The target is an EfeO-type cupredoxin-like domain-containing protein.

Target sequence: MIARTVRLALLAAALMGAAAQAPASELPTFKLEMQDGKLIPPRIEVPAGQRIKIEVHNIGKSAAEFESVELRKEKVLAPGAQSFVVIAPLRPGEYKFFDDFHLNMPQGVIVAK

Starting binder sequence: PDLDLSSPQLTNPRRRRRVIARYRRRLRRFGRRIAHGRATGRLDPDDVYLYGVILRILRRIEALQ

Predicted structure:
Amino acid sequence: MIARTVRLALLAAALMGAAAQAPASELPTFKLEMQDGKLIPPRIEVPAGQRIKIEVHNIGKSAAEFESVELRKEKVLAPGAQSFVVIAPLRPGEYKFFDDFHLNMPQGVIVAK
Amino acid sequence: PDLDLSSPQLTNPRRRRRVIARYRRRLRRFGRRIAHGRATGRLDPDDVYLYGVILRILRRIEALQ
């Protein structure tokens, strides 16, 4: 009788420790504008070690793409379109991105600190 | 066309083939998005626009071979 009650209490305590992940709407959010190959800003500083959101807006007159090989992200945007990408927690470092529709233009960088 | 055909990624045949493969995948993806949008009554005009742009760029890159 008493041993069964103690076992049930220990199991209930063990199940109470799970933490939920924050929803995407609560993530630290950073903005990128793309304008016919120009990346604005070309350098985005973000916190390391936590999920982040990058909001992307094509303010140009041609198609654009937010692309990062290192982050395994690509998002194609028509002129005027807005979207976002959610990025898993990053180790401190630099992560390149570019616009694949404007390959002659300088790349951008996300800097996790 | 907005794409610079003198880019190192397009002047090297091996890199150019990778770019062609990437654009072909995008074209198939937007083709499926268009088909799905038509089937569900929710066709996005941006998907139609992007399909056309991707196709035009792909044709120009393929002409370099």
């Amino acid at each position: 009788m008493i041993a069964r009650t103690v076992r049930l209490a220990l199991l209930a305590a063990a199940l109470m420790g799970a933490a939920a992940q924050a929803p995407a709407s609560e993530l630290p959010t950073f903005k990128l504008e793309m304008q016919d190959g120009k990346l604005i800003p070309p350098r985005i500083e973000v916190p390391a070690g936590q999920r982040i959101k990058i909001e992307v807006h094509n303010i140009g007159k041609s198609a654009a793409e937010f692309e990062s090989v290192e982050l395994r992200k690509e998002k194609v945007l028509a002129p005027g379109a807005q979207s976002f990408v959610v990025i898993a927690p990053l180790r401190p470092g630099e992560y390149k991105f570019f616009d694949d529709f404007h390959l002659n233009m300088p790349q951008g960088v996300i800097v996790a600190k | 066309p907005d794409l610079d055909l003198s880019s190192p990624q397009l002047t090297n045949p091996r890199r150019r083939r990778r770019v062609i493969a990437r654009y072909r995948r995008r074209l198939r993806r937007f083709g499926r998005r268009i088909a799905h949008g038509r089937a569900t009554g929710r066709l996005d005009p941006d998907d139609v626009y992007l399909y056309g742009v991707i196709l035009r760029i792909l044709r120009r890159i393929e002409a370099l071979q």

All structures and binding effects described here, however plausible, are computed predictions rather than measurements.

The first variant makes the substitutions R22M and V53F in the binder. R22, in helix 1, forms a salt bridge with target D100, while V53, in helix 2, only grazes target A63. The pair is predicted to weaken binding greatly, and the starting design remains the current lead. No reliable bound arrangement emerges. Losing the charge pair or crowding the interface with a phenyl ring could each be responsible.

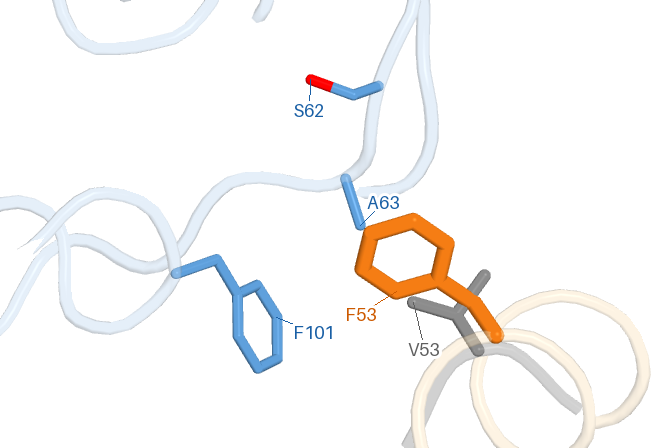
V53F is shown with target S62, A63 and F101, with the old side chain in gray, the new one in orange and the target's residues in blue. Only one of the repeated predictions is pictured each time, with dashes for its possible hydrogen bonds; only those that persist from model to model count as bonds in the text.

The next variant places D4P and L5P in the binder's N-terminal loop, where D4 rests against target N104 and L5 has no lasting contact. The change improves predicted affinity, and this variant becomes the current lead. P5 takes over the contact with target N104, while P4 has no steady partner. Proline restricts the backbone, so a stiffer loop may help, although the two substitutions cannot be judged separately.

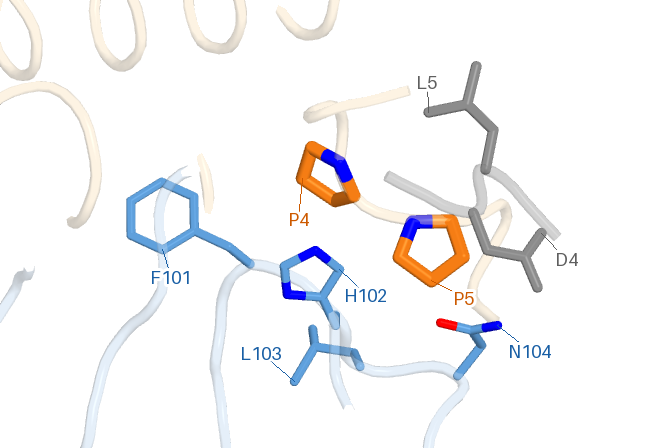
D4P and L5P are shown with target F101, H102, L103 and N104.

R26Q and R29D alter helix 1, where R26 forms salt bridges with target E65, E67 and D100, and R29 with target E74. They leave the modelled hold on the target looser than that of the current lead and are dropped. Q26 hydrogen bonds to target E65 and D29 loses contact, while binder R22 and R25 pair with target E65 and E74, respectively. These replacements probably fail to offset the loss of positive charge beside such an acidic surface.

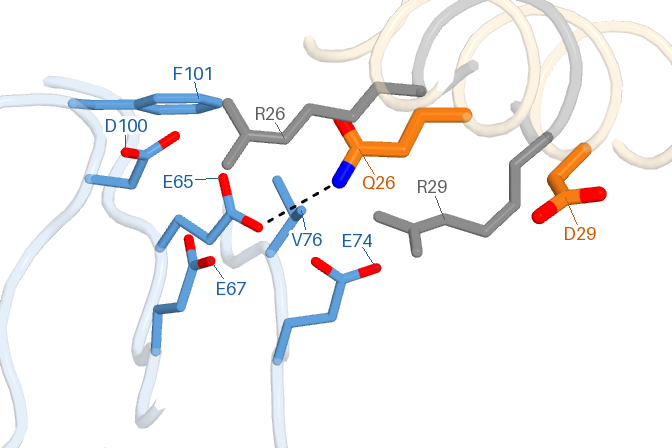
R26Q and R29D are shown with target E65, E67, E74, V76, D100 and F101.

Another variant combines R26Q, which removes the same R26 salt bridges, with I57R in helix 2, where isoleucine lies against target F101. Its affinity is estimated to be lower than that of the current lead, which is retained. The binder shifts, Q26 hydrogen bonds to target E65, and binder V53 meets target A63. R57 stays against target F101 and hydrogen bonds to its backbone. It forms no salt bridge here, so the lost charge pairs apparently go uncompensated.

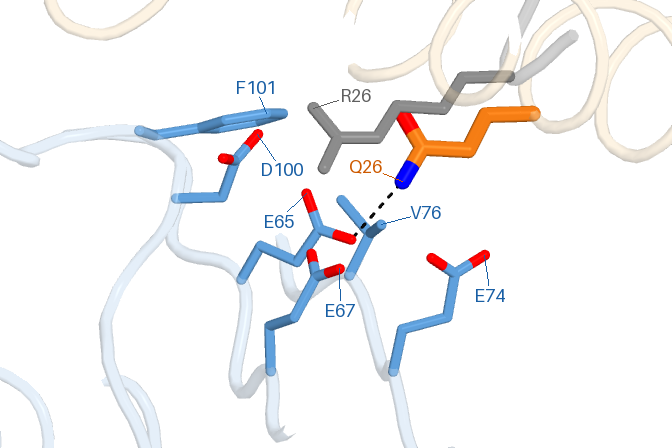
R26Q is shown with target E65, E67, E74, V76, D100 and F101.

R26Y and D46I replace the arginine facing target E65, E67 and D100 and a helix 2 aspartate that touches target A78. Computation predicts much weaker binding, and neither is kept. The binder has no dependable placement. Tyrosine is rigid and neutral, plausibly a poor match for clustered carboxylates, but D46I may also contribute.

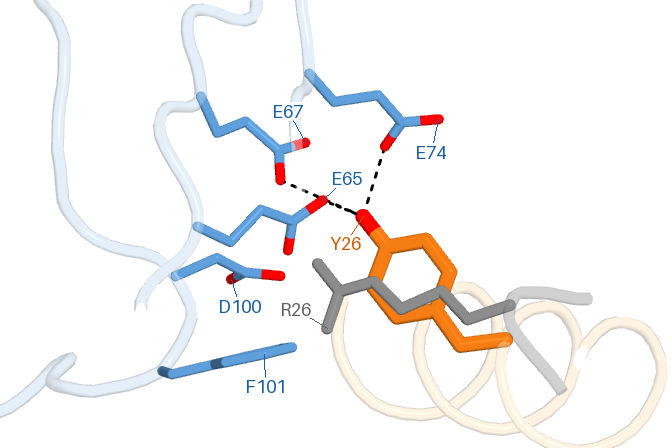
R26Y is shown with target E65, E67, E74, D100 and F101.

P4D restores the original aspartate at a loop position now without a steady partner, and is paired with R26Q at the acidic cluster. Together they sharply reduce predicted affinity, so the current lead stands. The complex is too uncertain to read contacts from. Both substitutions make the binder less positive, which may weaken its attraction to this site.

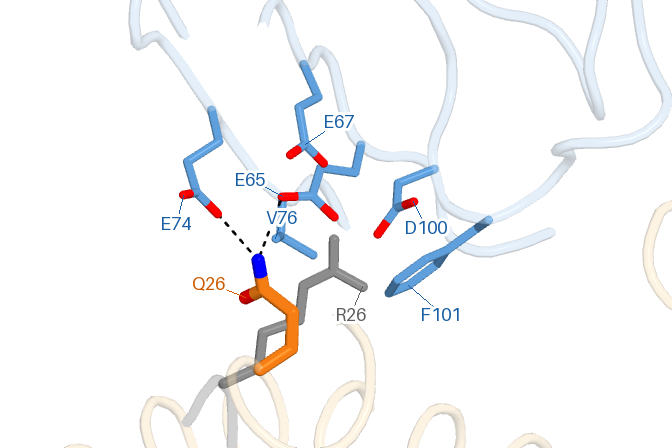
R26Q appears beside target E65, E67, E74, V76, D100 and F101.

Y23L and R26Y change neighboring turns of helix 1. Y23 lightly brushes target D100 and F101, while R26 bridges to target E65, E67 and D100. The substitutions leave the predicted hold far looser and are discarded. No convincing complex forms. Both R26Y variants fare badly, which casts suspicion on that tyrosine without isolating its effect.

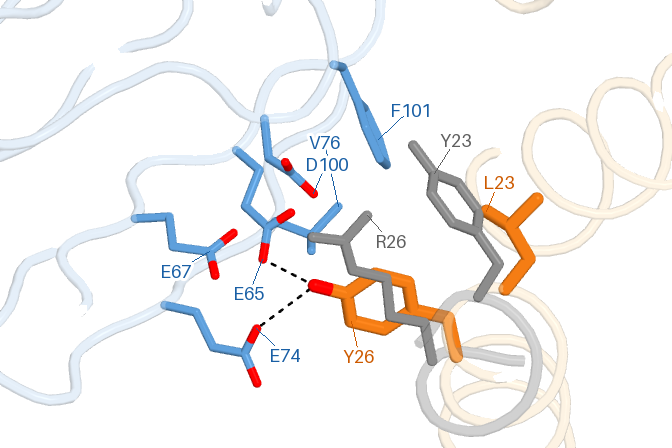
Y23L and R26Y are shown with target E65, E67, E74, V76, D100 and F101.

S7T, in the loop, and V19R, in helix 1, replace binder residues that make no consistent contact with the target. This variant's estimated affinity is higher than that of the current lead, which it replaces. R19 forms a salt bridge with target D100, and T7 just reaches target L103. Binder Y23, R26 and V53 settle against target F101, E65 and A63, respectively, while binder I54 leaves F101. The added charge pair is an attractive explanation, though T7 may share the credit.

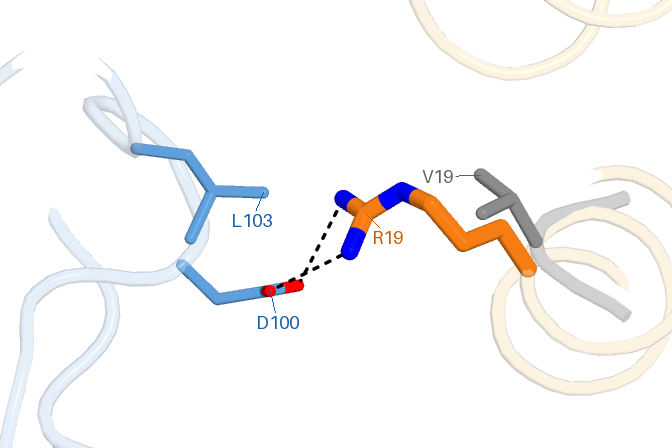
V19R is shown with target D100 and L103.

Y49W and L50H alter helix 2, where Y49 lies against target A78 and P79, and L50 covers target V76, L77 and A78. The calculation predicts a large loss of binding, and the pair is set aside. The binder cannot be placed with confidence. Polar histidine may suit this nonpolar patch less well than leucine, and tryptophan may be too bulky for the space tyrosine occupies.

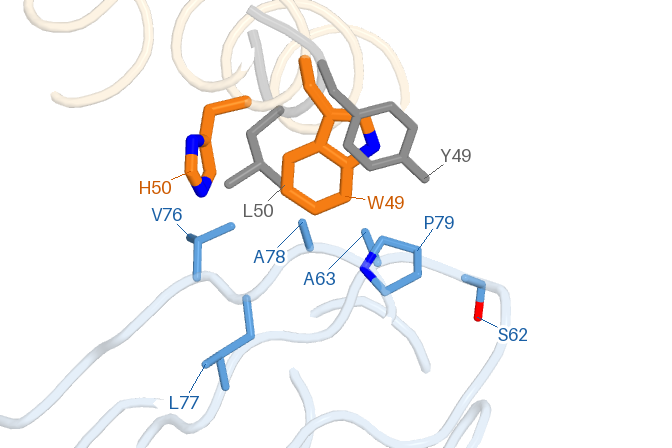
Y49W and L50H are shown with target S62, A63, V76, L77, A78 and P79.

R19I and I57Q replace the arginine paired with target D100 and the isoleucine resting on target F101. Predicted affinity falls steeply, and the current lead is unchanged. I19 has no stable contact, and Q57 only skims target F101. Binder I54 regains that ring, but binder Y23 loses it, and R26 no longer presses against target E65. Giving up a salt bridge and nonpolar packing together probably accounts for the decline.

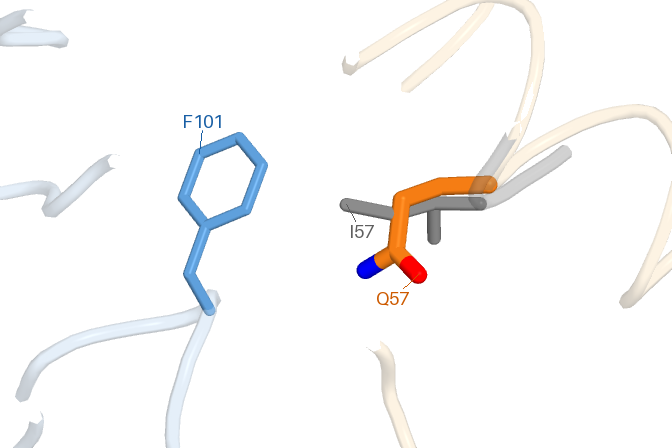
I57Q is shown with target F101.

R22K and Y23N change adjacent residues in helix 1. In the current lead, R22 pairs with target E67 and D100, while Y23 hydrogen bonds to D100 and leans on target F101. The substitutions leave the modelled hold tighter, and both are carried forward. K22 preserves the salt bridges, whereas N23 makes no steady contact. Binder R26 and I54 now lie against target F101, although R26 gives up its packing with target E65 and its bridge to E74, and binder V53 leaves target A63. Smaller side chains may let their neighbors fit better, but the contacts do not clearly explain the gain.

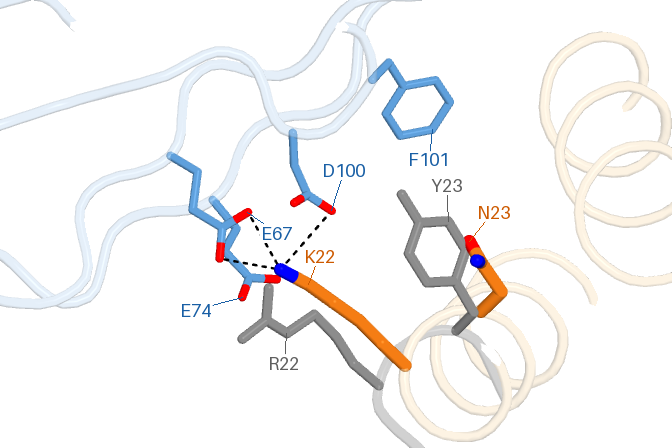
R22K and Y23N are shown with target E67, E74, D100 and F101.

I54L and I57R replace helix 2 isoleucines that both touch target F101. The variant's affinity is estimated to be below that of the current lead, and it is not adopted. Both new residues still contact F101, and R57 adds a salt bridge and a backbone hydrogen bond to target D100. The binder shifts, however: R26 leaves target F101 and pairs with target E74, while P4 and P5 lose their contacts with target F101 and H102, respectively. One possibility is that binder R57 and R26 compete for the same acidic region.

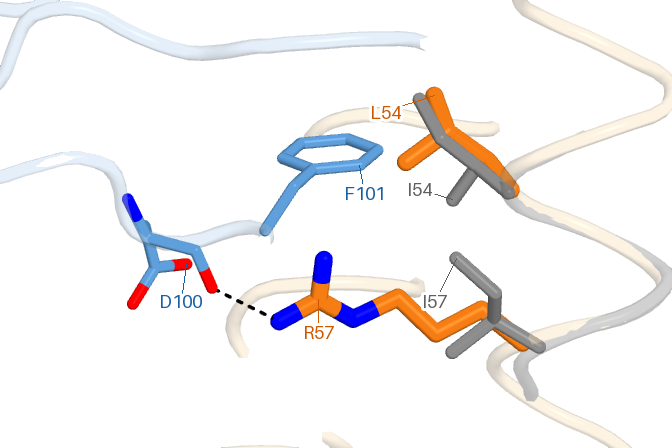
I54L and I57R are shown with target D100 and F101.

P4D and P5I remove the adjacent loop prolines, of which P4 now touches target F101 and H102, and P5 touches H102. Binding is predicted to stay about the same, so the current lead keeps its prolines. Neither new residue holds a steady contact, suggesting that these loop contacts contribute little in this design.

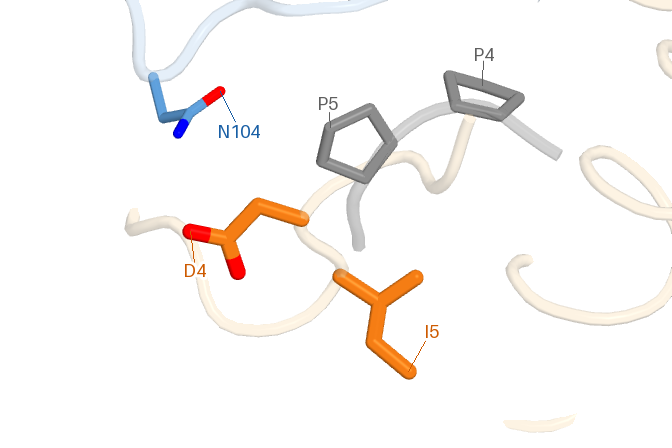
P4D and P5I are shown with target N104, with the old binder laid onto the new pose.

K22H and F30L alter helix 1, where K22 bridges to target E67 and D100, and F30 rests on target V76. The combination greatly weakens predicted affinity and is rejected. H22 makes only a hydrogen bond to target D100, L30 loses contact, and the binder moves, releasing its loop prolines from target F101 and H102. Histidine is mostly uncharged at neutral pH, so the lost salt bridges are a likely cause, perhaps compounded by the smaller side chain at position 30.

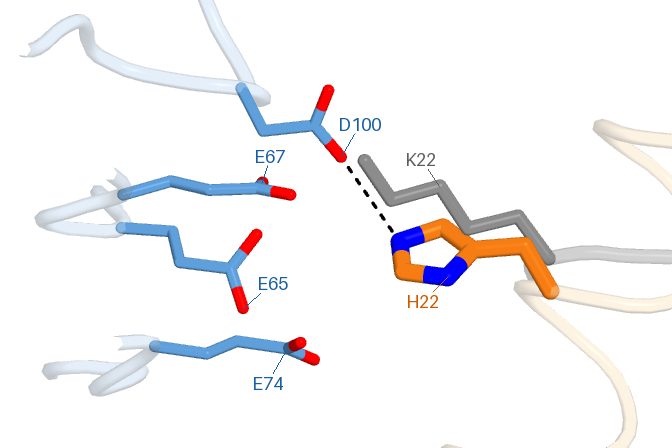
K22H is shown with target E65, E67, E74 and D100.

R26Q is next paired with L50V. R26 currently bridges to target E65 and D100 and lies against target F101, while L50 spans target V76, L77 and A78. The pair leaves the computed hold much looser, and the current lead stays. Q26 hydrogen bonds to target E65, and the shorter V50 keeps target V76 and A78 but misses L77. Binder K22 and R25 gain bridges to target E65 and E74, and binder V53 meets target A63. These gains seem insufficient to cover both the missing arginine and the reduced nonpolar contact.

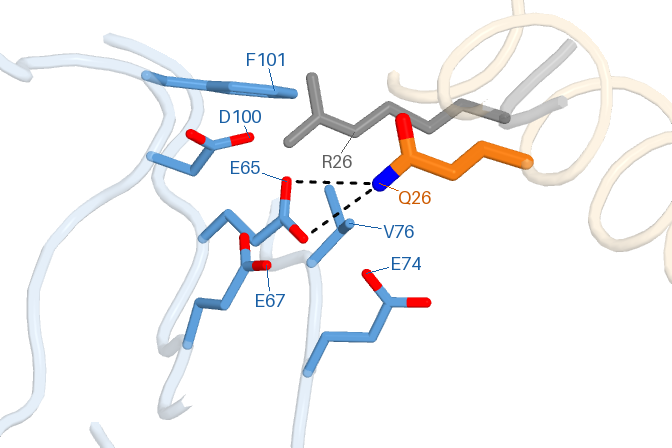
R26Q is drawn among target E65, E67, E74, V76, D100 and F101.

R26Q and I57R are now applied to the current lead, in which R26 pairs with target E65 and D100, and both old residues touch target F101. The variant's affinity is estimated to be higher, and it becomes the current lead. Q26 hydrogen bonds to target E65 and E74. R57 bridges to target E65 and D100, hydrogen bonds to the D100 backbone and lies along F101. As the binder shifts, its K22 gains a bridge to target E65 and packing against E67, and its S6 meets target L103. Binder P4, P5 and F30 lose their contacts with target F101, H102 and V76, respectively.

R57 appears to inherit the role of R26, with neutral glutamine perhaps avoiding competition between the arginines. The same pair lowers predicted affinity before S7T, V19R, R22K and Y23N are present, so its value depends on the surrounding sequence.

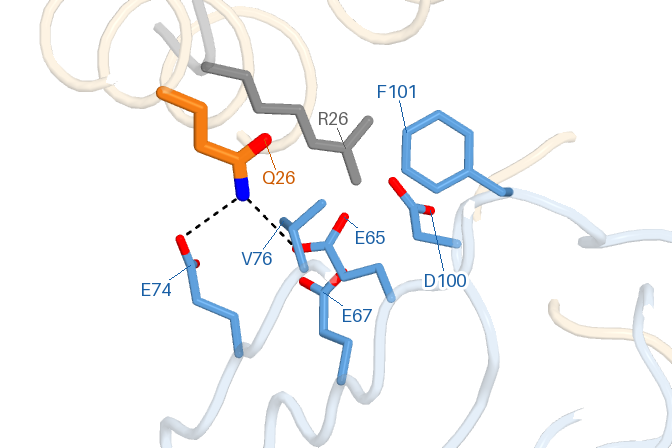
R26Q is shown alongside target E65, E67, E74, V76, D100 and F101.

S6A and N12T change the binder's loop, where S6 rests on target L103 and N12 has no regular partner. They are predicted to leave binding essentially unchanged and are not kept. A6 grazes target M105, P106 and Q107, T12 makes no steady contact, and binder T7 takes over target L103. The loop seems able to trade one light contact for another.

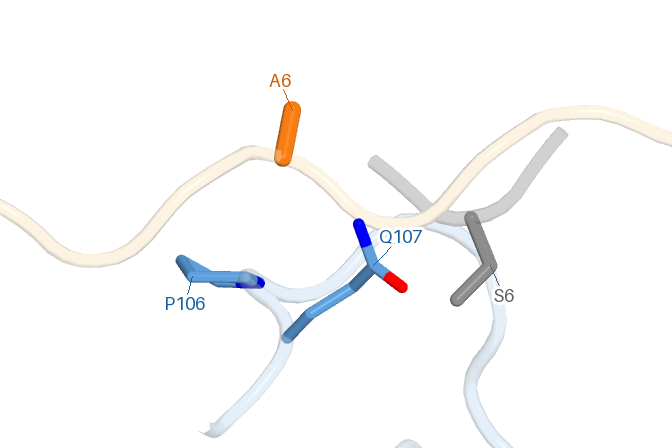
S6A is shown with target P106 and Q107, with the old binder laid onto the new pose.

The best design overall carries D4P, L5P, S7T, V19R, R22K, Y23N, R26Q and I57R. It is predicted to bind far better than the starting design, and its interface is modelled with confidence.

Final binder sequence: PDLPPSTPQLTNPRRRRRRIAKNRRQLRRFGRRIAHGRATGRLDPDDVYLYGVILRRLRRIEALQ

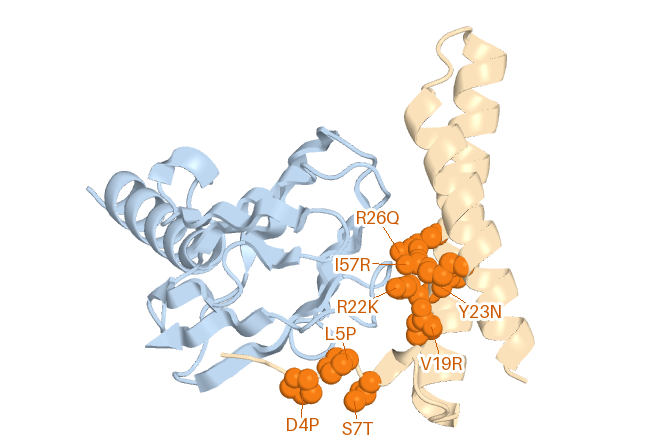
The whole final complex is shown with the target in pale blue, the binder in pale orange and the side chains that differ from the start as orange spheres.

Against this target, the predictions favor long, positively charged side chains facing the acidic cluster of E65, E67, E74 and D100. Binder R19 pairs with target D100, K22 with target E65, E67 and D100, and R25 with target E74. They also favor an arginine that reaches both target E65 and D100, from either binder position 26 or 57. In the best design it comes from 57, where it also lies against target F101, while glutamine at 26 supplies hydrogen bonds.

Beside these charges, the predictions favor keeping the packing face of helix 2: Y49 against target A63, A78 and P79, L50 against target V76 and A78, V53 against target A63 and F101, and D46 against target A78. In the loop, binder L3 meets target Q107 and V109, and S6 meets target L103, though positions 4 to 6 appear fairly tolerant in the later designs. The changes to avoid, with the caution that each is tested only as part of a pair, are removing positive charge at 19 or 22, removing R26 without another arginine taking over its salt bridges, adding bulk at 49 or 53, and placing a shorter or polar side chain at 50.